Side-chain replacements in a minibinder against NapD

The starting design was a three-helix minibinder of 65 residues, directed at the chaperone NapD from Rhodocyclales.

Target sequence: MNIASLVLRIHHHARAAAEAALLAFPGVECHGMSDDGKLIVTVEDADGAAMSDTLIAIHRVPQVLAATLAYEHRDDPQLSNQQSETNSPCEEAQS

Starting design: SMETKAAAIATGLGFLHILNELEKEAEEEEEDEETIIRKATEKLQKIINALGGPIAFATYFLAKQ

Folding the sequences together gives this model.
């Protein structure tokens, strides 16, 4: 499963139109909106629409002022079921 | 998988929460939006790393509801 979540900055006059345009893309779901026009969406692979292509198309939506990637996960279909997820306990915390 | 989707949703909502907190601080410091976004991204990544990854973050986030 390939999936990403994005925070989108939307024109305040165009929130409903922007949400409608984004939901028209296959694999896009909306999960919340802040009072100041930030919208949380998830984008995943769909039939005939790779997640990467949908991400590019979202940047082309005229109502979207900015898009910031909050999370991305990509499965590797060549890997066996034995992939370890061990890569990142960061002991070098700077706090 | 359902765990991966939960991680994406929780991370996105956590990021929105951090952005809202930092925007309140920016009113005092007059930071521009690009700086606020960068700080929120860094803060979210540190939290995710401290909890052991995005799936661990999602588990923690759901337990805190």
């Amino acid at each position: 499963m390939n999936i990403a979540s994005l925070v989108l900055r939307i024109h305040h006059h165009a929130r409903a139109a922007a949400e409608a345009a984004l939901l028209a893309f296959p694999g896009v779901e909306c999960h919340g909106m802040s009072d100041d026009g930030k919208l949380i969406v998830t984008v995943e692979d769909a039939d005939g629409a790779a997640m990467s292509d949908t991400l590019i198309a979202i940047h082309r939506v005229p109502q979207v002022l900015a898009a910031t990637l909050a999370y991305e996960h990509r499965d590797d279909p060549q890997l066996s079921n034995q992939q370890s997820e061990t890569n990142s306990p960061c002991e070098e915390a700077q706090s | 998988s359902m765990e991966t989707k939960a991680a994406a949703i929780a991370t996105g909502l956590g990021f929105l929460h951090i952005l809202n907190e930092l925007e309140k601080e920016a009113e005092e410091e007059e930071e521009d939006e690009e700086t606020i976004i960068r700080k929120a991204t860094e803060k979210l990544q540190k939290i995710i790393n401290a909890l052991g990854g995005p799936i661990a973050f999602a588990t923690y986030f759901l337990a805190k509801q």

All structures were predicted, and effects on binding were computed from them rather than measured.

Helix 1 of the binder lay across the target's strands. Its early turns met NapD Met1, Ile3, His31, Tyr71 and His73, while binder Phe15, Leu16 and Leu19 covered a largely hydrophobic patch around NapD Val7, Ile40 and Ala70. Salt bridges joined binder Lys5 to NapD Glu29 and Glu44, and binder Glu23 to NapD Lys38. Helix 2 reached NapD Arg9 and Thr68, and helix 3 touched NapD Tyr71. Each variant was made from the parent sequence, meaning the best design up to that point.

1. The replacements p.Thr4Ile and p.Gly12Trp both fell in helix 1, where Thr4 rested against NapD Met1 and His73, and Gly12 grazed NapD Ser5, Ile40 and Ala70. The result was a large predicted loss. The complex could not be modelled reliably, so new contacts could not be assigned. A glycine facing the target lets a helix approach closely, and tryptophan probably did not fit that space.

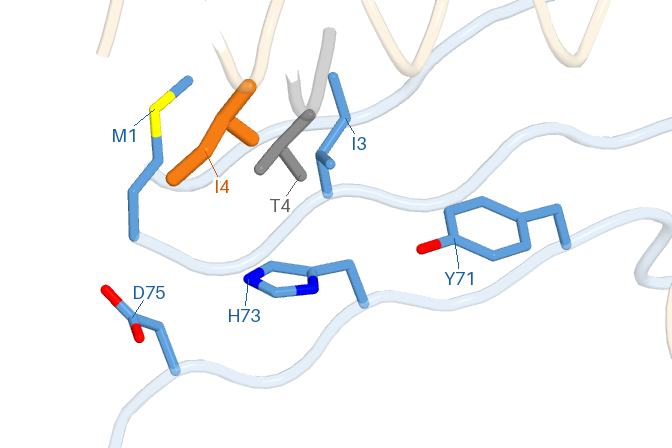
The site of p.Thr4Ile near NapD Met1 and His73, with the old side chain gray, the new one orange and target residues blue. Throughout, dashed lines are the polar contacts of just the one model drawn; the description keeps to bonds found in a majority of the models.

2. Next, p.Thr4Ile was combined with p.Ile9Ser and p.Glu23Tyr. Thr4 touched NapD Met1 and His73, Ile9 lay against NapD His31, and Glu23 paired with NapD Lys38 while sitting near the like-charged NapD Asp36. This variant was predicted to be severely damaging, and it had no dependable placement on the target. Removing a hydrophobic contact and a salt bridge together may have been responsible.

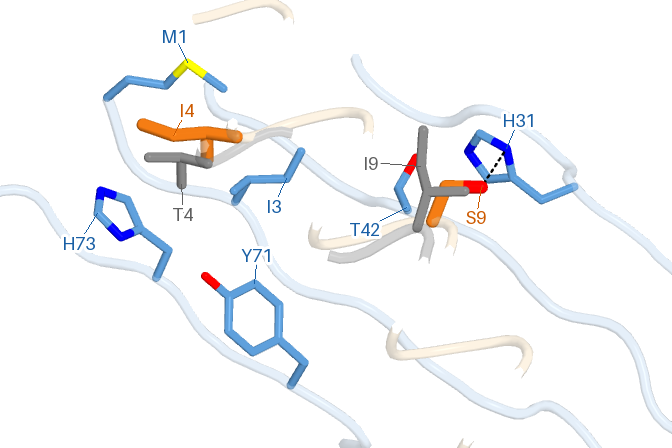
Replacements p.Thr4Ile and p.Ile9Ser, with NapD Met1, His31 and His73.

3. Two threonines changed in p.Thr4Ile and p.Thr11Ile, the first beside NapD Met1 and His73, the second against NapD Tyr71. A predicted gain followed, and this variant became the parent sequence. Both isoleucines kept those partners. Isoleucine branches like threonine but is larger and lacks the hydroxyl, which plausibly suited the methionine and the rings. Since Ile4 was accommodated here, the earlier losses more likely arose from the replacements accompanying it.

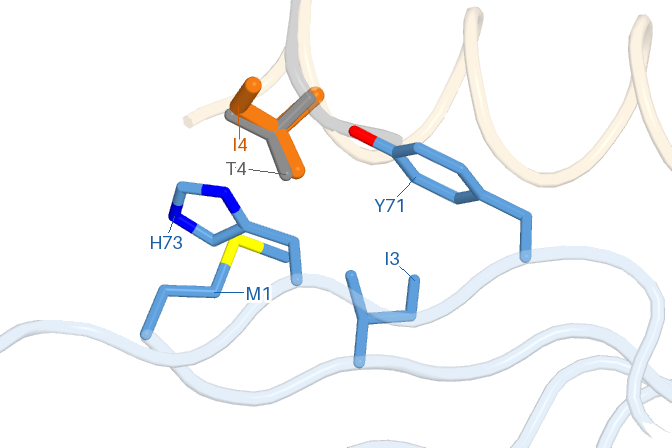
Replacement p.Thr4Ile among NapD Met1, Ile3, Tyr71 and His73.

4. The pair p.Gly12Ala and p.Ile37Thr altered marginal contacts, those of Gly12 with NapD Ser5, Ile40 and Ala70 and of Ile37, in helix 2, with NapD Thr68. It was predicted to be tolerated, without benefit, and the parent sequence stayed. Ala12 now met NapD Ile40, and Thr37 settled against NapD Thr68. Binder position 12 apparently had room for a methyl group.

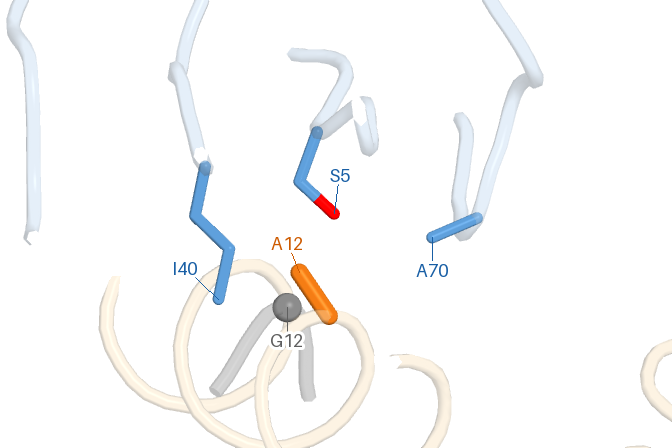
Replacement p.Gly12Ala facing NapD Ser5, Ile40 and Ala70.

5. Here p.Gly12Ala, at the glycine skimming the target's strands, came with p.Asp32Ser, at a loop residue with no lasting target contact. The prediction was essentially unchanged, and neither was kept. Ala12 again reached NapD Ile40. Binder Ile11 gained contact with NapD Ala70 while binder Leu19 lost NapD Val7, so the changes may have cancelled.

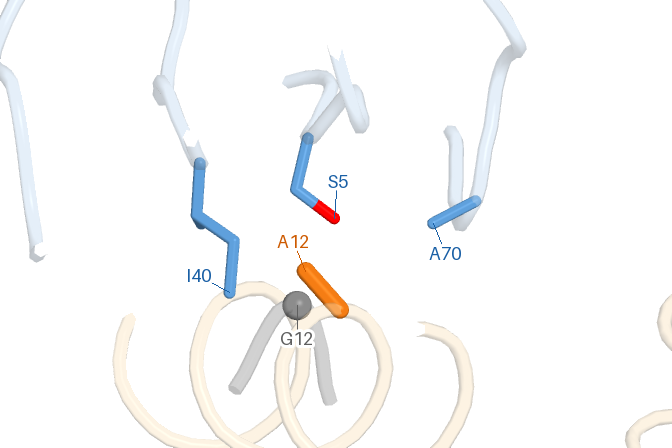
NapD Ser5, Ile40 and Ala70 around the binder's p.Gly12Ala.

6. This variant carried p.Lys5Tyr, p.Ile9Thr and p.Ile11Ala. Lys5 had lain along NapD Ile3 and bridged to NapD Glu29 and Glu44, while Ile9 and Ile11 touched NapD His31 and Tyr71, respectively. The combination gave a predicted loss. Tyr5 contacted NapD Ile3 and hydrogen-bonded to NapD Glu29 and His31, and Thr9 and Ala11 retained their partners. Neutral hydrogen bonds were probably a poor substitute for a positive charge between acidic residues, though the smaller side chains may have contributed.

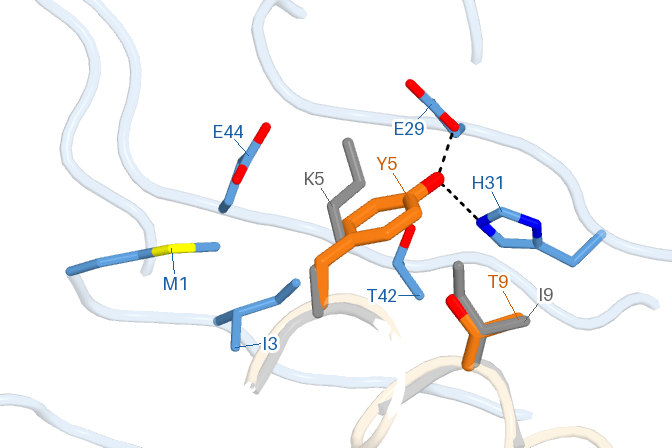
Replacements p.Lys5Tyr and p.Ile9Thr near NapD Ile3, Glu29, His31 and Glu44.

7. The replacement p.Gly12Ala was then paired with p.Lys46Glu. Gly12 only brushed the target, and Lys46 in helix 2 had no regular partner there. The predicted effect was neutral, leaving the parent sequence in place. Ala12 gained NapD Ile40 as binder Leu19 again lost NapD Val7. Glu46 stayed out of the interface, which may be why reversing its charge mattered little.

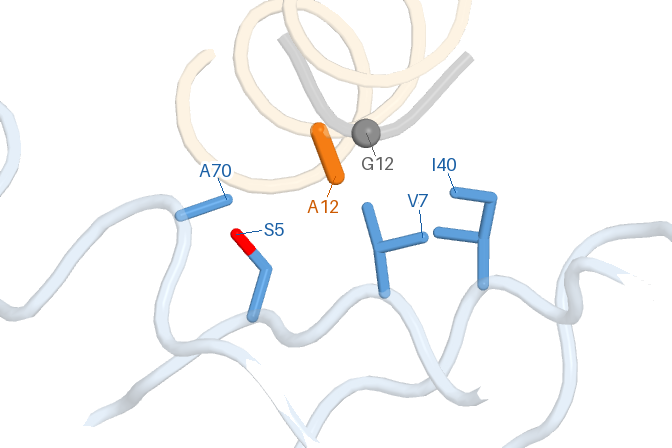
Replacement p.Gly12Ala with NapD Ser5, Val7, Ile40 and Ala70.

8. Polar side chains entered through p.Ile11Lys and p.Leu19Gln, where Ile11 had leaned on NapD Tyr71 and Leu19 on NapD Val7 and Lys38. The predicted loss was large, and no trustworthy arrangement of the complex emerged. Burying a charge or an amide against nonpolar surface costs its interactions with water, and either replacement could have incurred that penalty.

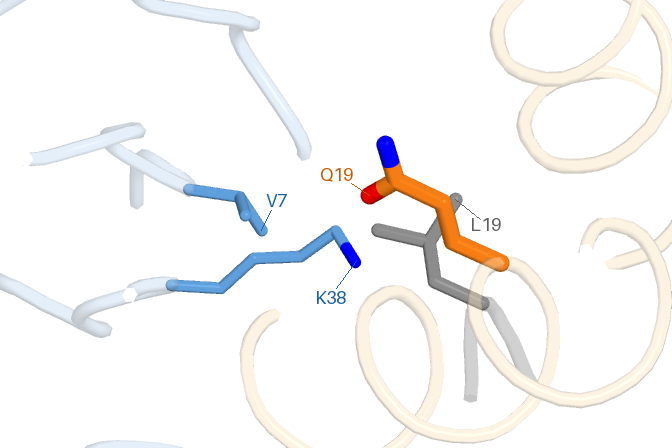
Replacement p.Leu19Gln beside NapD Val7 and Lys38.

9. The middle of helix 1 received p.Gly12Ala, p.Phe15Met and p.His17Gln. Gly12 lightly touched the target's strands, Phe15 covered NapD Val7, Thr68 and Ala70, and His17 had no consistent target contact. Together they were predicted to be advantageous, and all entered the parent sequence. Met15 kept NapD Val7 and Ala70, Ala12 met NapD Ile40, and binder Ile11 gained NapD Ala70. Because earlier Ala12 variants had been neutral, a better fit by the flexible methionine was a plausible explanation, although Gln17 or a joint effect could not be excluded.

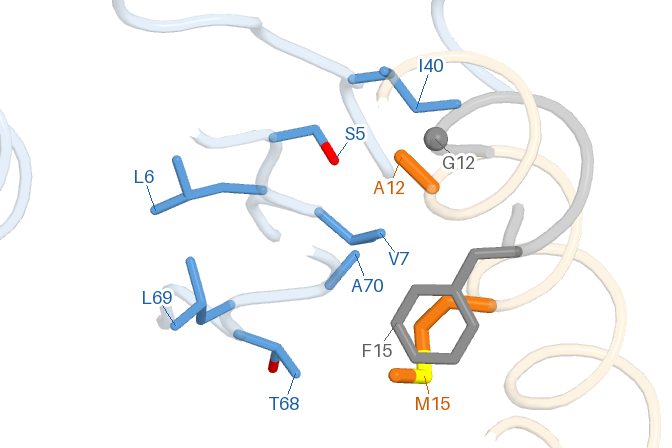
Replacements p.Phe15Met and p.Gly12Ala over NapD Val7, Ile40, Thr68 and Ala70.

10. Another variant joined p.Ser1Phe, p.Lys5Leu and p.Asn20Gln. Ser1 grazed NapD Met1, Lys5 touched NapD Ile3 and paired with NapD Glu29 and Glu44, and Asn20 hydrogen-bonded to NapD Lys38. It was predicted to be damaging. Leu5 lay against NapD Ile3 and Thr42, Phe1 remained peripheral, and Gln20 merely brushed NapD Ser34 and Asp36. The added nonpolar contact apparently could not repay the missing salt bridges and hydrogen bond.

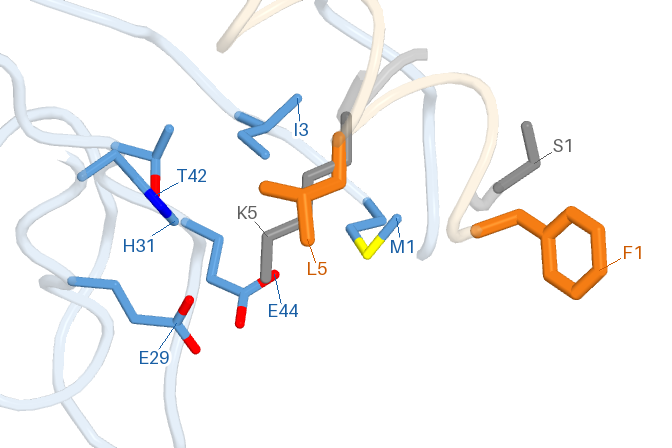
Replacements p.Lys5Leu and p.Ser1Phe near NapD Met1, Ile3, Glu29 and Glu44.

11. The neighbouring replacements p.Ala8Trp and p.Ile9Leu came next. Ala8 touched NapD Tyr71 and made a backbone hydrogen bond to NapD Ser5, and Ile9 met NapD His31. The outcome was a predicted loss. Trp8 kept that bond, added one to the backbone of NapD Tyr71, and spread across NapD Ile3, Ala4 and Tyr71 to His73, while Leu9 retained NapD His31. However, the binder shifted and its Ile11 lost NapD Ala70. The large ring may have won its contacts at the expense of the helix's overall fit.

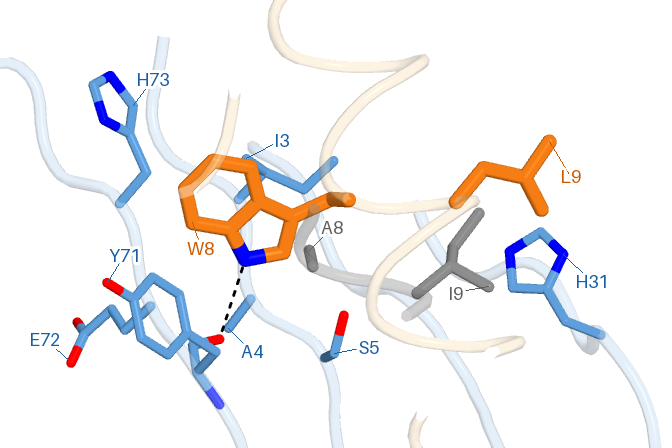
Replacements p.Ala8Trp and p.Ile9Leu with NapD Ile3, Ser5, His31 and Tyr71.

12. Helices 2 and 3 took p.Ile37Thr, p.Lys43Ile and p.Lys64Gln. Ile37 just reached NapD Thr68, and neither lysine regularly met the target. These were predicted to be tolerated but were not carried forward. Thr37 made fuller contact with NapD Thr68 and binder Glu33 rested against NapD Arg9, whereas binder Leu13 lost NapD Ile40, seemingly an even exchange.

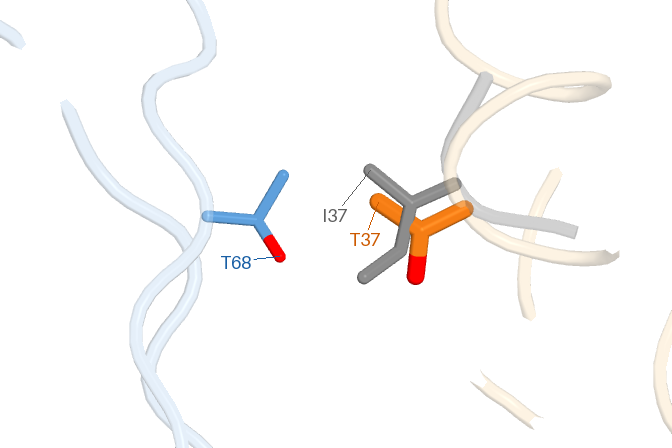
Replacement p.Ile37Thr next to NapD Thr68.

13. In the variant with p.Ser1Val, p.Met15Trp and p.Asn20Ile, Ser1 had skimmed NapD Met1, Met15 had covered NapD Val7 and Ala70, and Asn20 had bonded to NapD Lys38. A large predicted loss resulted. Trp15 touched NapD Val7 and Thr68 but not Ala70, Ile20 gave up the hydrogen bond, and Val1 stayed marginal. A salt bridge from binder Glu23 to NapD Arg9 also disappeared. Tryptophan was perhaps too bulky for this patch, though its effect was not isolated.

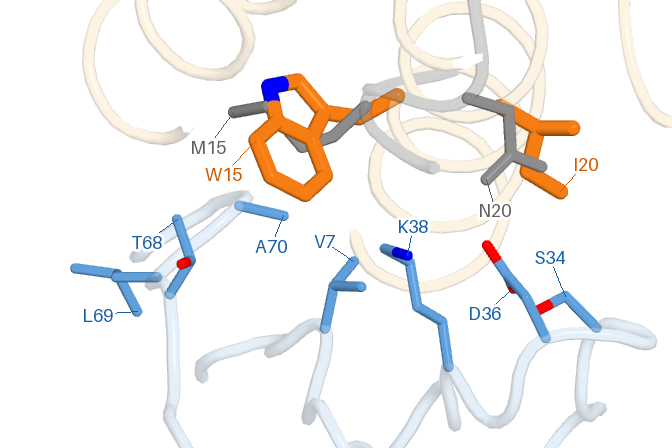
Replacements p.Met15Trp and p.Asn20Ile near NapD Val7, Lys38, Thr68 and Ala70.

14. The replacements p.Ala6Ile, p.Asp32Ser and p.Tyr60Trp lay in helix 1, a loop and helix 3, all at positions without persistent target contact. They brought a predicted gain and joined the parent sequence. The new residues likewise had no stable partners on NapD, so the contacts did not explain the result.

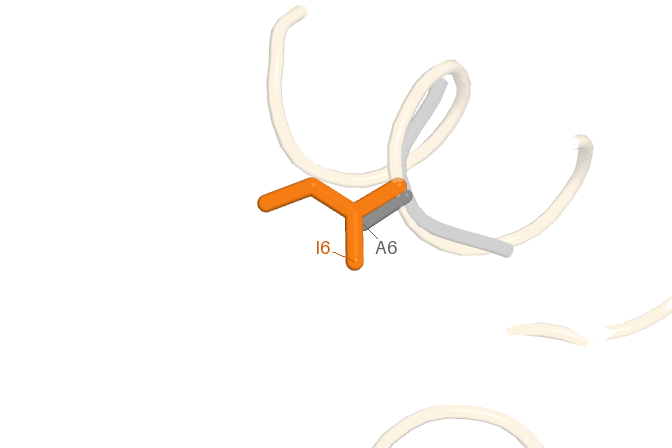
Replacement p.Ala6Ile, with no target residue near enough to draw.

15. Side chains were shortened by p.Ile11Ala and p.Asn20Thr, where Ile11 spanned NapD Ala70 and Tyr71 and Asn20 hydrogen-bonded to NapD Lys38. The pair was predicted to be neutral and was not retained. Ala11 kept only NapD Ala70, and Thr20 lacked the bond. Binder Met15 and Leu19 now reached NapD Thr68, and binder Leu44 reached NapD Ala70, possibly compensating. This tolerance also pointed to removal of Lys5 as a cause of the losses in variants 6 and 10.

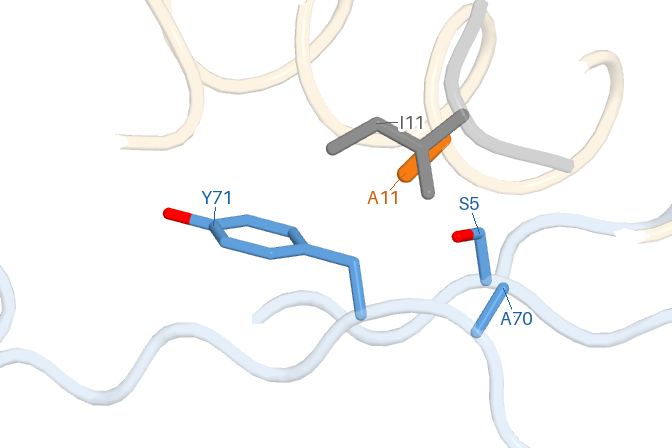
Replacement p.Ile11Ala beside NapD Ser5, Ala70 and Tyr71.

16. With p.Gly14Ala in helix 1 and p.Ala56Lys in helix 3, neither original residue had a lasting target contact. The variant was predicted to be advantageous and became the parent sequence. Both new residues stayed out of the interface, although binder Met15 gained NapD Thr68. Alanine favors a helix more than glycine does and may have steadied helix 1, but its share could not be separated from that of Lys56.

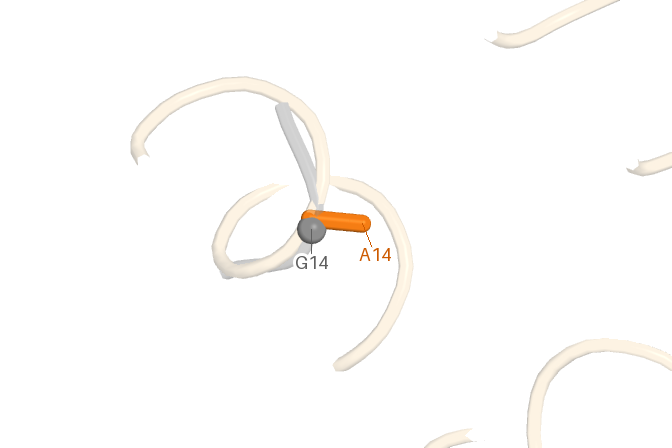
Replacement p.Gly14Ala, with no NapD residue within drawing range.

17. The replacements p.Lys5Val and p.Ala8Arg moved a positive charge along helix 1. Lys5 had engaged NapD Ile3, Glu29 and Glu44, and Ala8 had made a backbone hydrogen bond to NapD Ser5. This was predicted to be damaging. Val5 lost steady contact, and the binder sat differently, with Arg8 forming a salt bridge to NapD Glu44 and hydrogen bonds to NapD Gly27 and Thr42. Arginine apparently reached the acidic patch only in a less favorable arrangement.

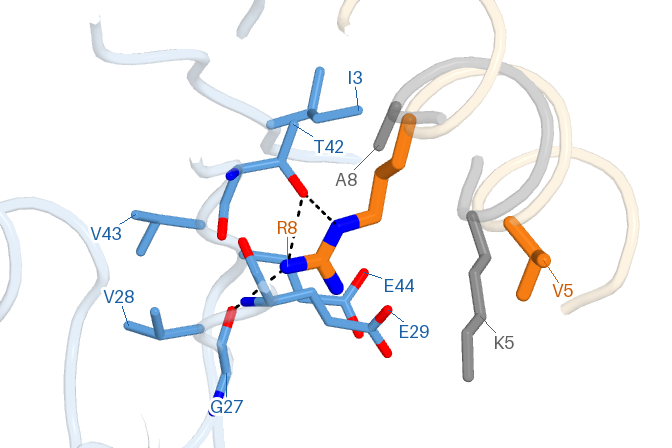
Replacements p.Ala8Arg and p.Lys5Val near NapD Glu29, Thr42 and Glu44, with the old binder superimposed on the new pose.

The best design was variant 16, a large predicted gain over the start, with a confidently modelled interface. It carried p.Thr4Ile, p.Ala6Ile, p.Thr11Ile, p.Gly12Ala, p.Gly14Ala, p.Phe15Met, p.His17Gln, p.Asp32Ser, p.Ala56Lys and p.Tyr60Trp.

Final sequence: SMEIKIAAIAIALAMLQILNELEKEAEEEEESEETIIRKATEKLQKIINALGGPIKFATWFLAKQ

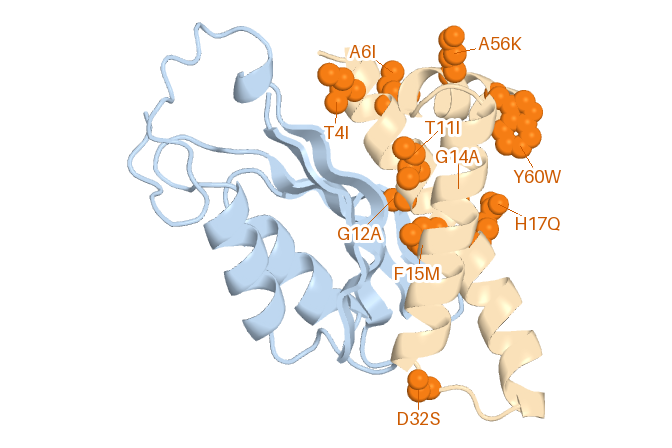
The final complex, with NapD pale blue, the binder pale orange and side chains differing from the start as orange spheres.

Overall, the predictions favored a helix lying close along NapD's strands, with small residues at binder positions 8 and 12 and medium-sized hydrophobic ones around them. Binder Ile4 met NapD Met1 and His73, Ile9 met NapD His31, and Ile11 met NapD Ala70 and Tyr71, although alanine was tolerated there in one combination. Binder Leu13, Met15, Leu16 and Leu19 covered the patch around NapD Val7 and Ile40.

At the edges, the predictions favored a positive binder Lys5 beside NapD Glu29 and Glu44, since every variant lacking it fared worse. Binder Glu23 and Glu33 paired with NapD Lys38 and Arg9, though their individual value was not established, and the hydrogen bond from binder Asn20 appeared dispensable. Replacements outside the interface also brought predicted gains. The features to avoid, inferred from combined replacements, were bulky side chains at binder positions 8 and 12, tryptophan at 15, and polar or charged substitutes for the hydrophobic residues at 9, 11 and 19.